# Side-chain substitutions in a nanobody against an Mrr-like domain

The target is a bacterial restriction system protein containing an Mrr-like N-terminal domain, and the binder is a 121-residue nanobody.

Target sequence: MNSKPNRITESKIGIAALRIMASRPSGEATVHRIKKEMPNYVNLTSEDREQSETRPNEEMWEQQVRNLKSHAATEGNIFCEGFADTPRKGVYKITTAGRSHLRGMGY

Starting nanobody sequence: EVQLVESGGGLVQAGGSLRLSCAASGRTSSIYGMGWFRQAPGKERTFVARIILSNGRTYYADSVKGRFTISRDNAKNTVYLQMNSLKPEDTAIYYCAARGFGGPYSTTYYWGQGTQVTVSS

Predicted structure:
């Protein structure tokens, strides 16, 4: 009996979101684009693709993408660490620090 | 090449207030964020608050939200932590921390020596 879902971490979602932003010429990406492109950057399990408990038209991993912003004050979060910013509603932008962080990880 | 010096710690009764200061010197142009961590006896160092220098956005751990306020003096490379409604659980060594560029393709942390805050009941 497994009490822990086999799901992608918010940290891995955050790094993938930075990579998506960095792939854009402006360094900006809408939340919609980040969700659309996310499967190309991470391995999603069947548990990740289960229906969200609170949003019936979303999968659990999509809720995790939304959680990046709602958990912005959590240590390690891309916003709290200064790797990304929100220049306007629904849009995320990678910072110079975020680009340096990705390069340090080999991306 | 960045030094951080904390001040303002001390002994205070529960419900009281303290204001911590952290002055940065050296290659301060490489710093993009400053903040505070704390370490209680026998515990891991934990995040308290951070301010991002380019946009002024602030972030707080849930345990201090509404009681602590981080701010900066733009002219002096100094950040402050105003700590109100202090509780015995806030007793810890408080470390100033800065995030900066260590090179063109790296980021790094700089740490102060710490300042003791003791909250008596």
């Amino acid at each position: 009996m497994n009490s822990k879902p086999n799901r992608i971490t918010e940290s891995k979602i955050g790094i993938a979101a930075l990579r998506i932003m960095a792939s854009r010429p402006s360094g900006e990406a809408t939340v919609h684009r980040i969700k659309k492109e996310m499967p190309n950057y991470v391995n999603l399990t069947s548990e990740d693709r289960e229906q969200s408990e609170t949003r019936p038209n979303e999968e659990m991993w999509e809720q995790q993408v939304r959680n990046l912003k709602s958990h912005a004050a959590t240590e390690g979060n891309i916003f709290c660490e200064g790797f990304a910013d929100t220049p306007r509603k629904g849009v995320y932008k990678i910072t110079t620090a975020g680009r340096s962080h990705l390069r340090g990880m080999g991306y | 090449e960045v030094q951080l010096v904390e001040s303002g710690g001390g002994l205070v009764q529960a419900g009281g207030s303290l204001r911590l200061s952290c002055a940065a010197s050296g290659r301060t142009s490489s710093i993009y964020g400053m903040g505070w961590f704390r370490q209680a006896p026998g515990k891991e160092r934990t995040f308290v608050a951070r301010i991002i220098l380019s946009n002024g956005r602030t972030y707080y751990a849930d345990s201090v939200k509404g009681r602590f306020t981080i701010s900066r003096d733009n002219a002096k490379n100094t950040v402050y932590l105003q700590m109100n409604s202090l509780k015995p659980e806030d007793t810890a060594i408080y470390y100033c921390a800065a995030r900066g560029f260590g090179g063109p393709y790296s980021t790094t942390y700089y740490w102060g020596q710490g300042t003791q805050v003791t909250v008596s009941s």

All structures and binding effects described here are computed, and none has been measured. Nanobody numbering runs sequentially along the chain.

The site combines target helices, which carry Phe79 to Glu81 and Thr96 to Gly104, with loop residues such as Ala72, Glu75 and Asp85. The nanobody's framework residues Phe37 and Phe47 lie against target Glu75. CDR2 reaches from Ala72 to Thr86, CDR1 meets Ala97, and CDR3 engages Glu81 and the stretch from Thr96 to Arg103.

Each mutant is built from and compared with the working design, the highest-ranked sequence up to that point.

## Tyr105Gln

Tyr105, in the nanobody's CDR3, rests against target Arg103. Replacing it with glutamine is predicted to weaken binding, and the starting design stays. The mutant has no reliably modelled binding position, so it is only a guess that the ring's broad surface is missed.

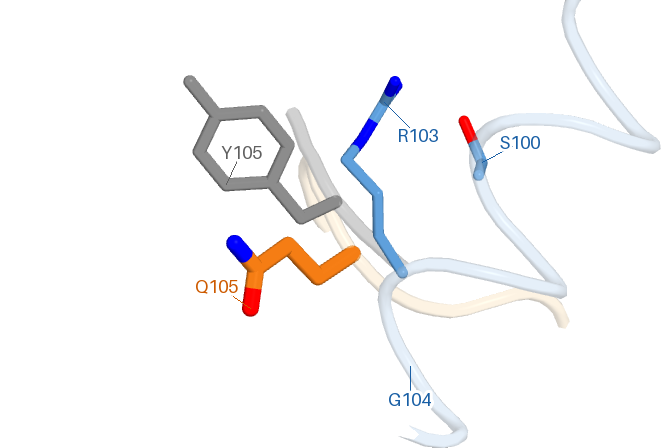
Tyr105Gln near target Ser100, Arg103 and Gly104, with the old side chain in gray, the new one in orange and target residues in blue. Here and below, any dashes link polar atoms that lie close in one sampled model; the text counts only contacts that most of the models share.

## Ser106Gly

The next CDR3 residue, Ser106, only grazes target Ser100. With glycine here, predicted binding is stronger, and this becomes the working design.

The Gly106 backbone hydrogen-bonds to Ser100, while binder Tyr105 trades its Arg103 contact for a backbone hydrogen bond to target His101. Binder Thr107 now meets target Phe83, and binder Tyr32 bonds to the Glu81 backbone. Losing the side chain probably lets the loop settle closer to the helix.

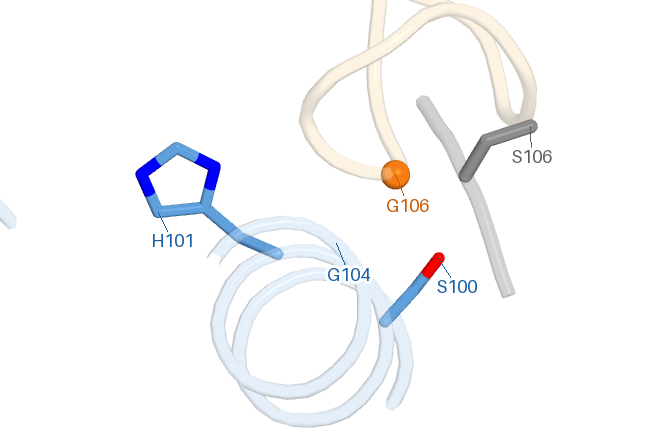
Ser106Gly with target Ser100, His101 and Gly104.

## Gly106Arg

Arginine replaces the glycine whose backbone bonds to target Ser100. The mutant ranks far lower and is dropped. The calculation cannot place it with confidence, plausibly because a long side chain does not fit where the backbone approaches the helix.

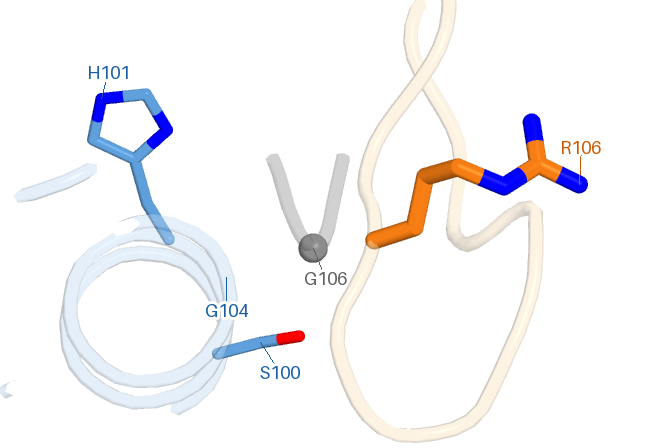
Gly106Arg with target Ser100, His101 and Gly104.

## Tyr105Lys

Binder Tyr105 now holds target His101 through its backbone. Lysine at this position is disfavored by the calculation and is not kept. It merely brushes Ser100, His101 and Gly104, without the hydrogen bond, suggesting that the loop sits less snugly.

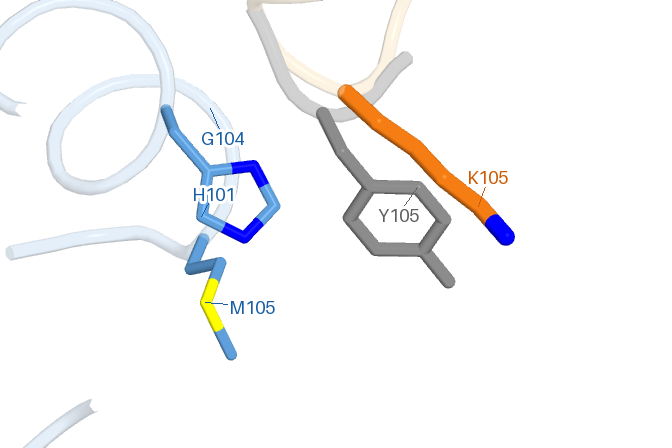
Tyr105Lys with target His101, Gly104 and Met105.

## Arg99Ser

CDR3 residue Arg99 forms a salt bridge with target Glu81. Serine is predicted to weaken binding greatly, so arginine stays. No dependable complex emerges, and a short, neutral side chain presumably cannot replace the charge pair.

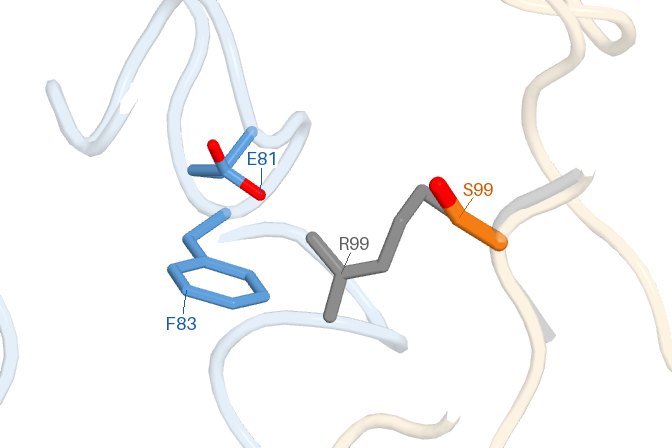
Arg99Ser laid onto the earlier design's pose, with target Glu81 and Phe83.

## Arg50Gln

Arg50, in CDR2, makes a second salt bridge to target Glu81 and a hydrogen bond to the Cys80 backbone. Predicted binding is much weaker with glutamine, which is discarded. The mutant's placement is uncertain, but glutamine is shorter and uncharged, so it is unlikely to do both jobs.

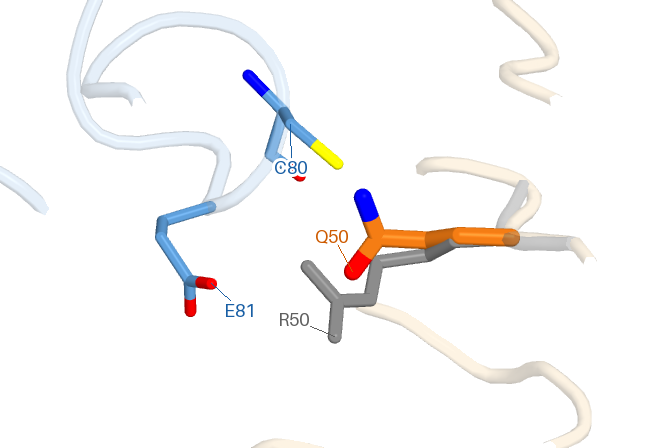
Arg50Gln laid onto the earlier design's pose, with target Cys80 and Glu81.

## Tyr59Pro

CDR2 residue Tyr59 lies against target Ala72, Phe79 and Cys80 and hydrogen-bonds to the Phe79 backbone. The proline mutant ranks far lower, with no trustworthy pose, and is set aside. Proline removes both ring and hydroxyl and may also distort the nanobody's backbone.

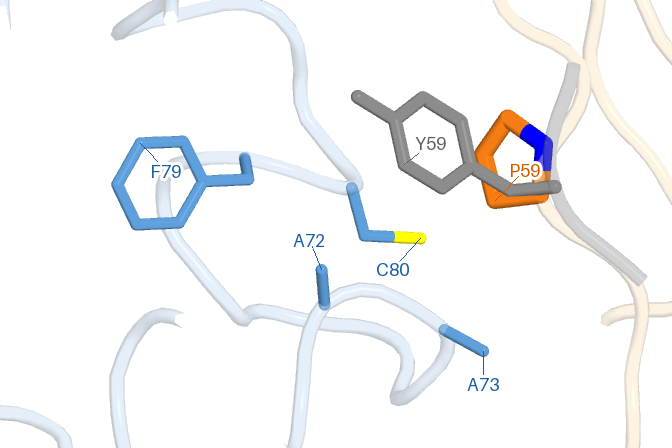
Tyr59Pro with target Ala72, Ala73, Phe79 and Cys80.

## Tyr59Arg

Arginine takes the place of the same tyrosine, beside target Ala72, Phe79 and Cys80. The calculation strongly disfavors it and finds no convincing arrangement, so tyrosine stays. Arginine has reach and can donate hydrogen bonds, but its charge probably suits this largely nonpolar patch poorly.

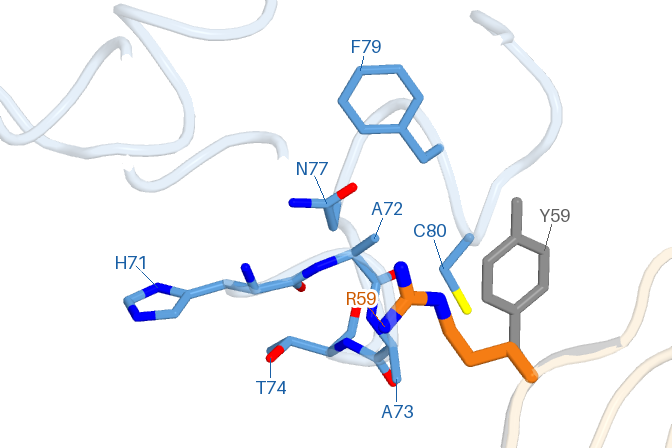
Tyr59Arg laid onto the earlier design's pose, with target residues including Ala72, Phe79 and Cys80.

## Tyr59Asn

Asparagine puts a small, neutral amide in place of the ring that covers target Phe79 and Cys80. Predicted binding is far weaker, and the mutant, whose pose is unresolved, is dropped. Together, the substitutions at position 59 suggest a need for tyrosine's combination of flat surface and well-placed hydroxyl.

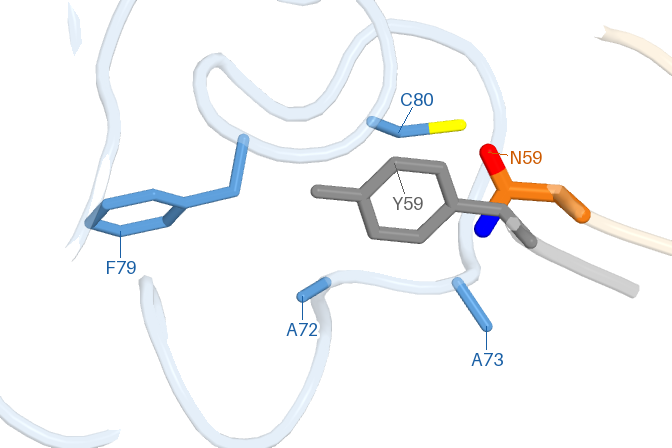
Tyr59Asn with target Ala72, Ala73, Phe79 and Cys80.

## Tyr32Ile

Tyr32, in CDR1, contacts target Ala97 and hydrogen-bonds to the Glu81 backbone. Isoleucine ranks much lower and is not adopted. The model offers no firm pose, though a shorter, branched side chain without a hydroxyl seems unlikely to span these two parts of the site.

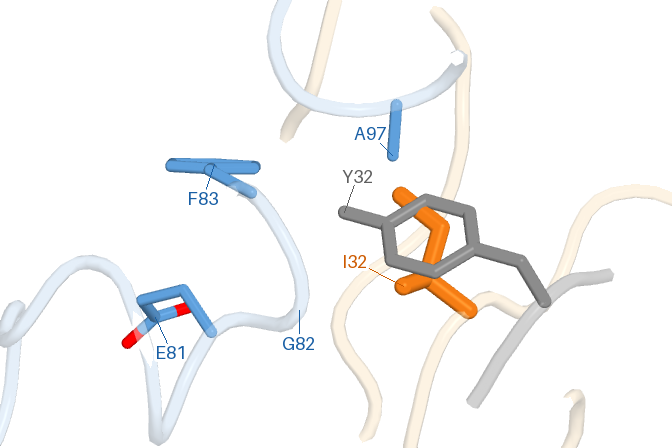
Tyr32Ile with target Glu81, Gly82, Phe83 and Ala97.

## Tyr109Thr

CDR3 residue Tyr109 hydrogen-bonded to target Glu81 at the start, but in the working design it only skims Glu75 and Glu81. Threonine is predicted to strengthen binding and is carried forward with Gly106. It makes no lasting contact with the target, so the contacts do not explain the gain.

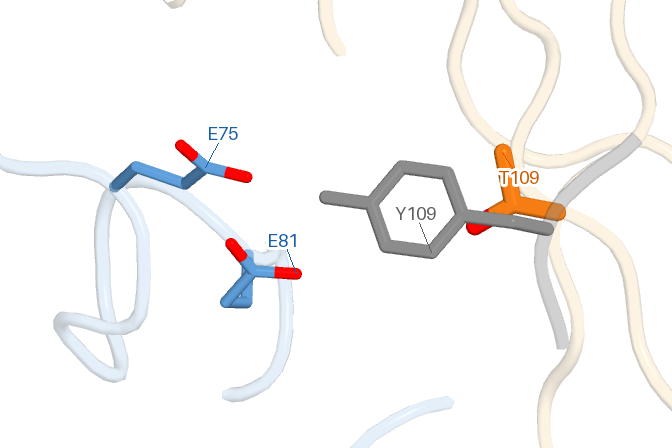
Tyr109Thr with target Glu75 and Glu81.

## Tyr105Lys on the Ser106Gly+Tyr109Thr design

Lysine again replaces Tyr105, whose backbone bonds to target His101. Predicted binding is essentially unchanged, and tyrosine is retained. This time the backbone hydrogen bond survives, which may explain the different result: a substitution's effect can depend on the surrounding sequence.

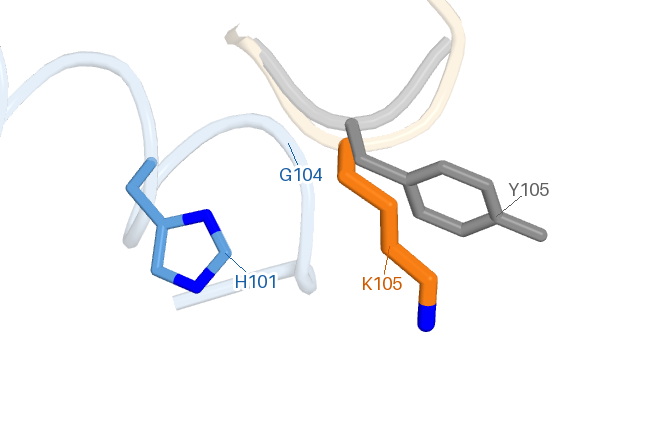
Tyr105Lys with target His101 and Gly104.

## Gly106Lys

Gly106, still bonded through its backbone to target Ser100, is changed to lysine. The mutant is heavily disfavored by the calculation, and glycine stays.

Lys106 only glances off Ser100, while binder Tyr105 loses its His101 bond and returns to Arg103. This resembles the starting arrangement with serine, supporting the idea that a side chain here holds the loop away from the helix.

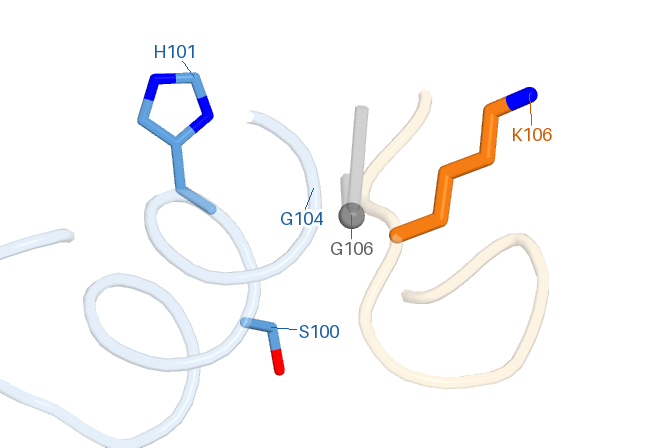
Gly106Lys with target Ser100, His101 and Gly104.

## Arg50Tyr

Tyrosine replaces the arginine that links target Glu81 and the Cys80 backbone. It ranks far lower and is discarded. No credible pose is found, and the likely reason is that bulk and a hydroxyl cannot stand in for a positive charge.

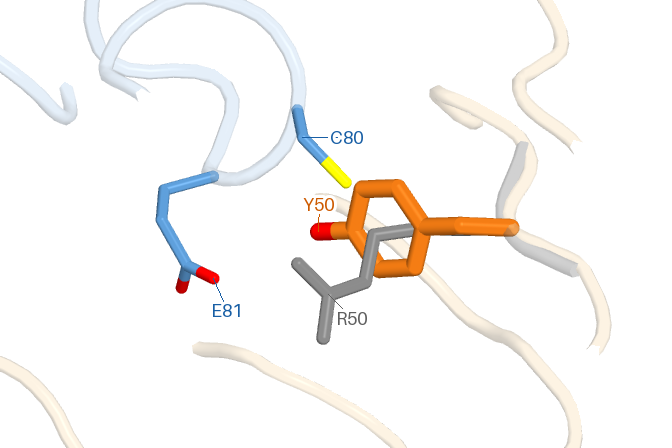
Arg50Tyr laid onto the earlier design's pose, with target Cys80 and Glu81.

## Arg99Lys

Arg99, salt-bridged to target Glu81, is exchanged for another basic residue. Predicted binding is stronger, and Lys99 joins Gly106 and Thr109 in the working design. Lysine keeps the salt bridge and also nestles against Glu81. Its slimmer tip may fit better beside a glutamate that also pairs with binder Arg50.

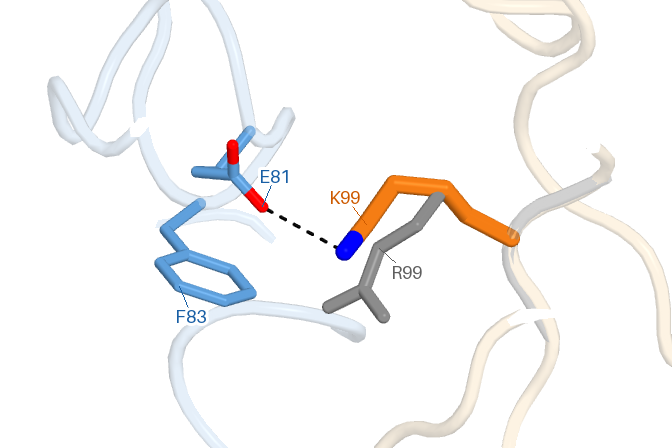
Arg99Lys with target Glu81 and Phe83.

## Ile52Val

In the working design, CDR2 residue Ile52 sits against target Gly82. Valine, one carbon smaller, is predicted to weaken binding sharply and is not kept.

Val52 has no steady hold on the target, and binder Tyr59 loses its Phe79 hydrogen bond and Cys80 contact. Gains by binder Tyr32, Phe47 and Arg50, with target Glu81, Ala73 and Cys80 respectively, evidently do not compensate. Isoleucine's extra reach may help keep CDR2 seated.

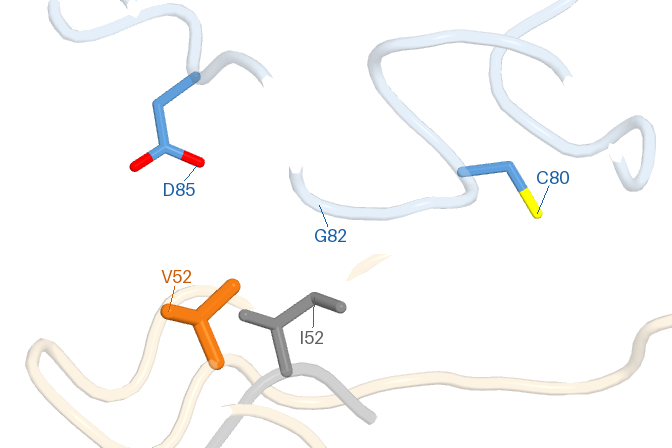
Ile52Val with target Cys80, Gly82 and Asp85.

## Phe101Ile

CDR3 residue Phe101 covers target Thr96, Ala97 and Ser100. The isoleucine mutant ranks about level, so phenylalanine remains. Ile101 keeps Thr96 and Ala97 but loses Ser100, while binder Arg50 gains packing against target Cys80. Hydrophobic bulk seems sufficient here, even without a ring.

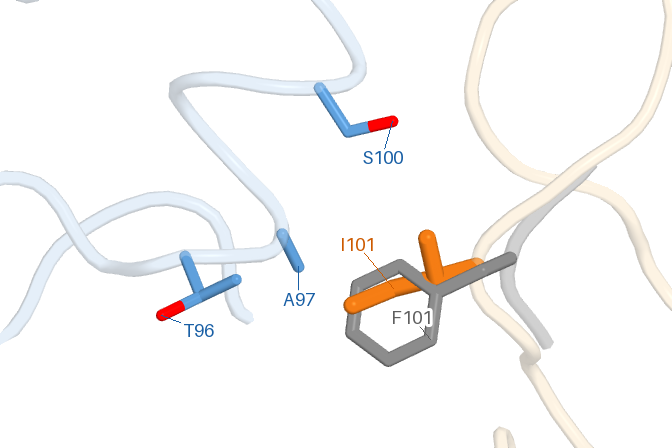
Phe101Ile with target Thr96, Ala97 and Ser100.

## Arg50His

Histidine replaces Arg50, the partner of target Glu81 and the Cys80 backbone. Predicted binding is much weaker, and arginine stays.

His50 touches Cys80 but makes neither the salt bridge nor the hydrogen bond. Binder Ile52 also leaves target Gly82, although binder Phe47 picks up Ala73. Like glutamine and tyrosine, the mostly neutral histidine appears to lack the long, charged group this position needs.

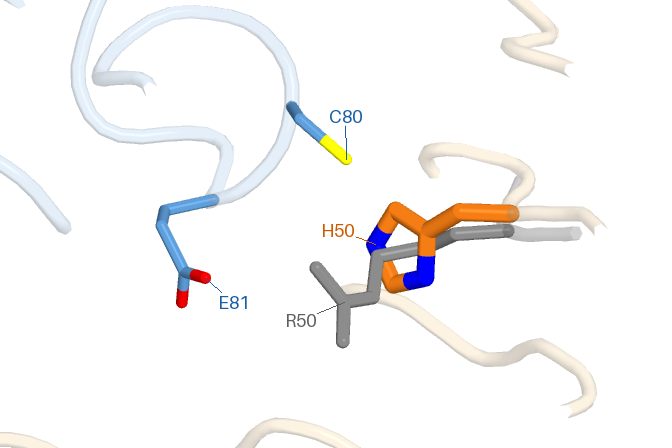
Arg50His with target Cys80 and Glu81.

## Lys99Asp

Lys99, which lies against target Glu81 and pairs with its charge, becomes aspartate. The calculation strongly disfavors this mutant and cannot settle on a pose, so lysine stays. Two neighboring carboxylates would be expected to repel each other.

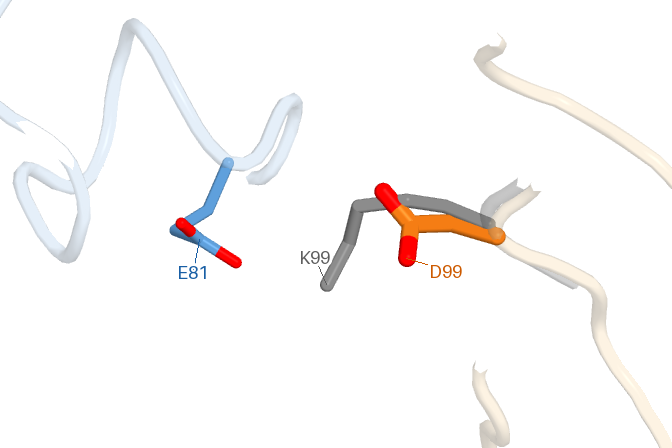
Lys99Asp laid onto the earlier design's pose, with target Glu81.

## Arg99Lys+Ser106Gly+Tyr109Thr

The best design overall carries these three CDR3 substitutions. It ranks far higher than the starting nanobody, and its interface is predicted with confidence.

Final nanobody sequence: EVQLVESGGGLVQAGGSLRLSCAASGRTSSIYGMGWFRQAPGKERTFVARIILSNGRTYYADSVKGRFTISRDNAKNTVYLQMNSLKPEDTAIYYCAAKGFGGPYGTTTYWGQGTQVTVSS

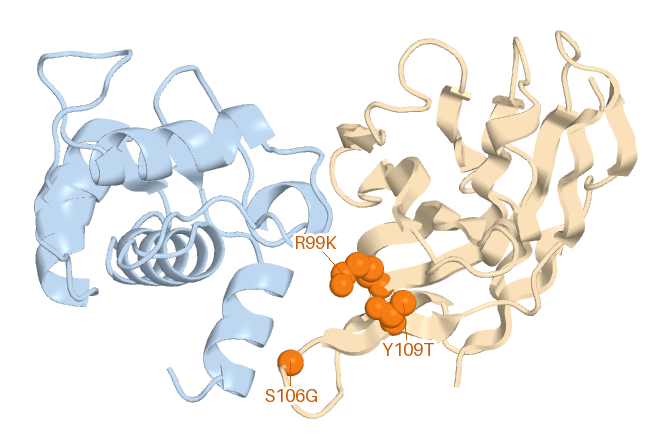
The whole final complex, with the target in pale blue, the binder in pale orange and the side chains that differ from the start as orange spheres.

## What this target wants from a binder

The predictions favor two positive charges at target Glu81: arginine at binder position 50, which also bonds to the Cys80 backbone, and lysine, ahead of arginine, at 99. The neutral replacements tried at either position, and aspartate at 99, are best avoided.

Around this center, they favor Tyr59 over the target's Ala72, Phe79 and Cys80 patch, Tyr32 beside Ala97, and the full length of Ile52 against Gly82. Binder Phe37 and Phe47 at target Glu75, and Asn55 and Arg57 at Asp85, also contribute contacts, but were never varied.

Along the helix bearing target Ser100 and His101, the calculation favors close backbone contact, with glycine at binder position 106 and no long, basic side chain there. Tyrosine is the most dependable residue tried at 105, and position 101 accepts phenylalanine or isoleucine. At 109, which contributes little direct contact, threonine is favored over tyrosine.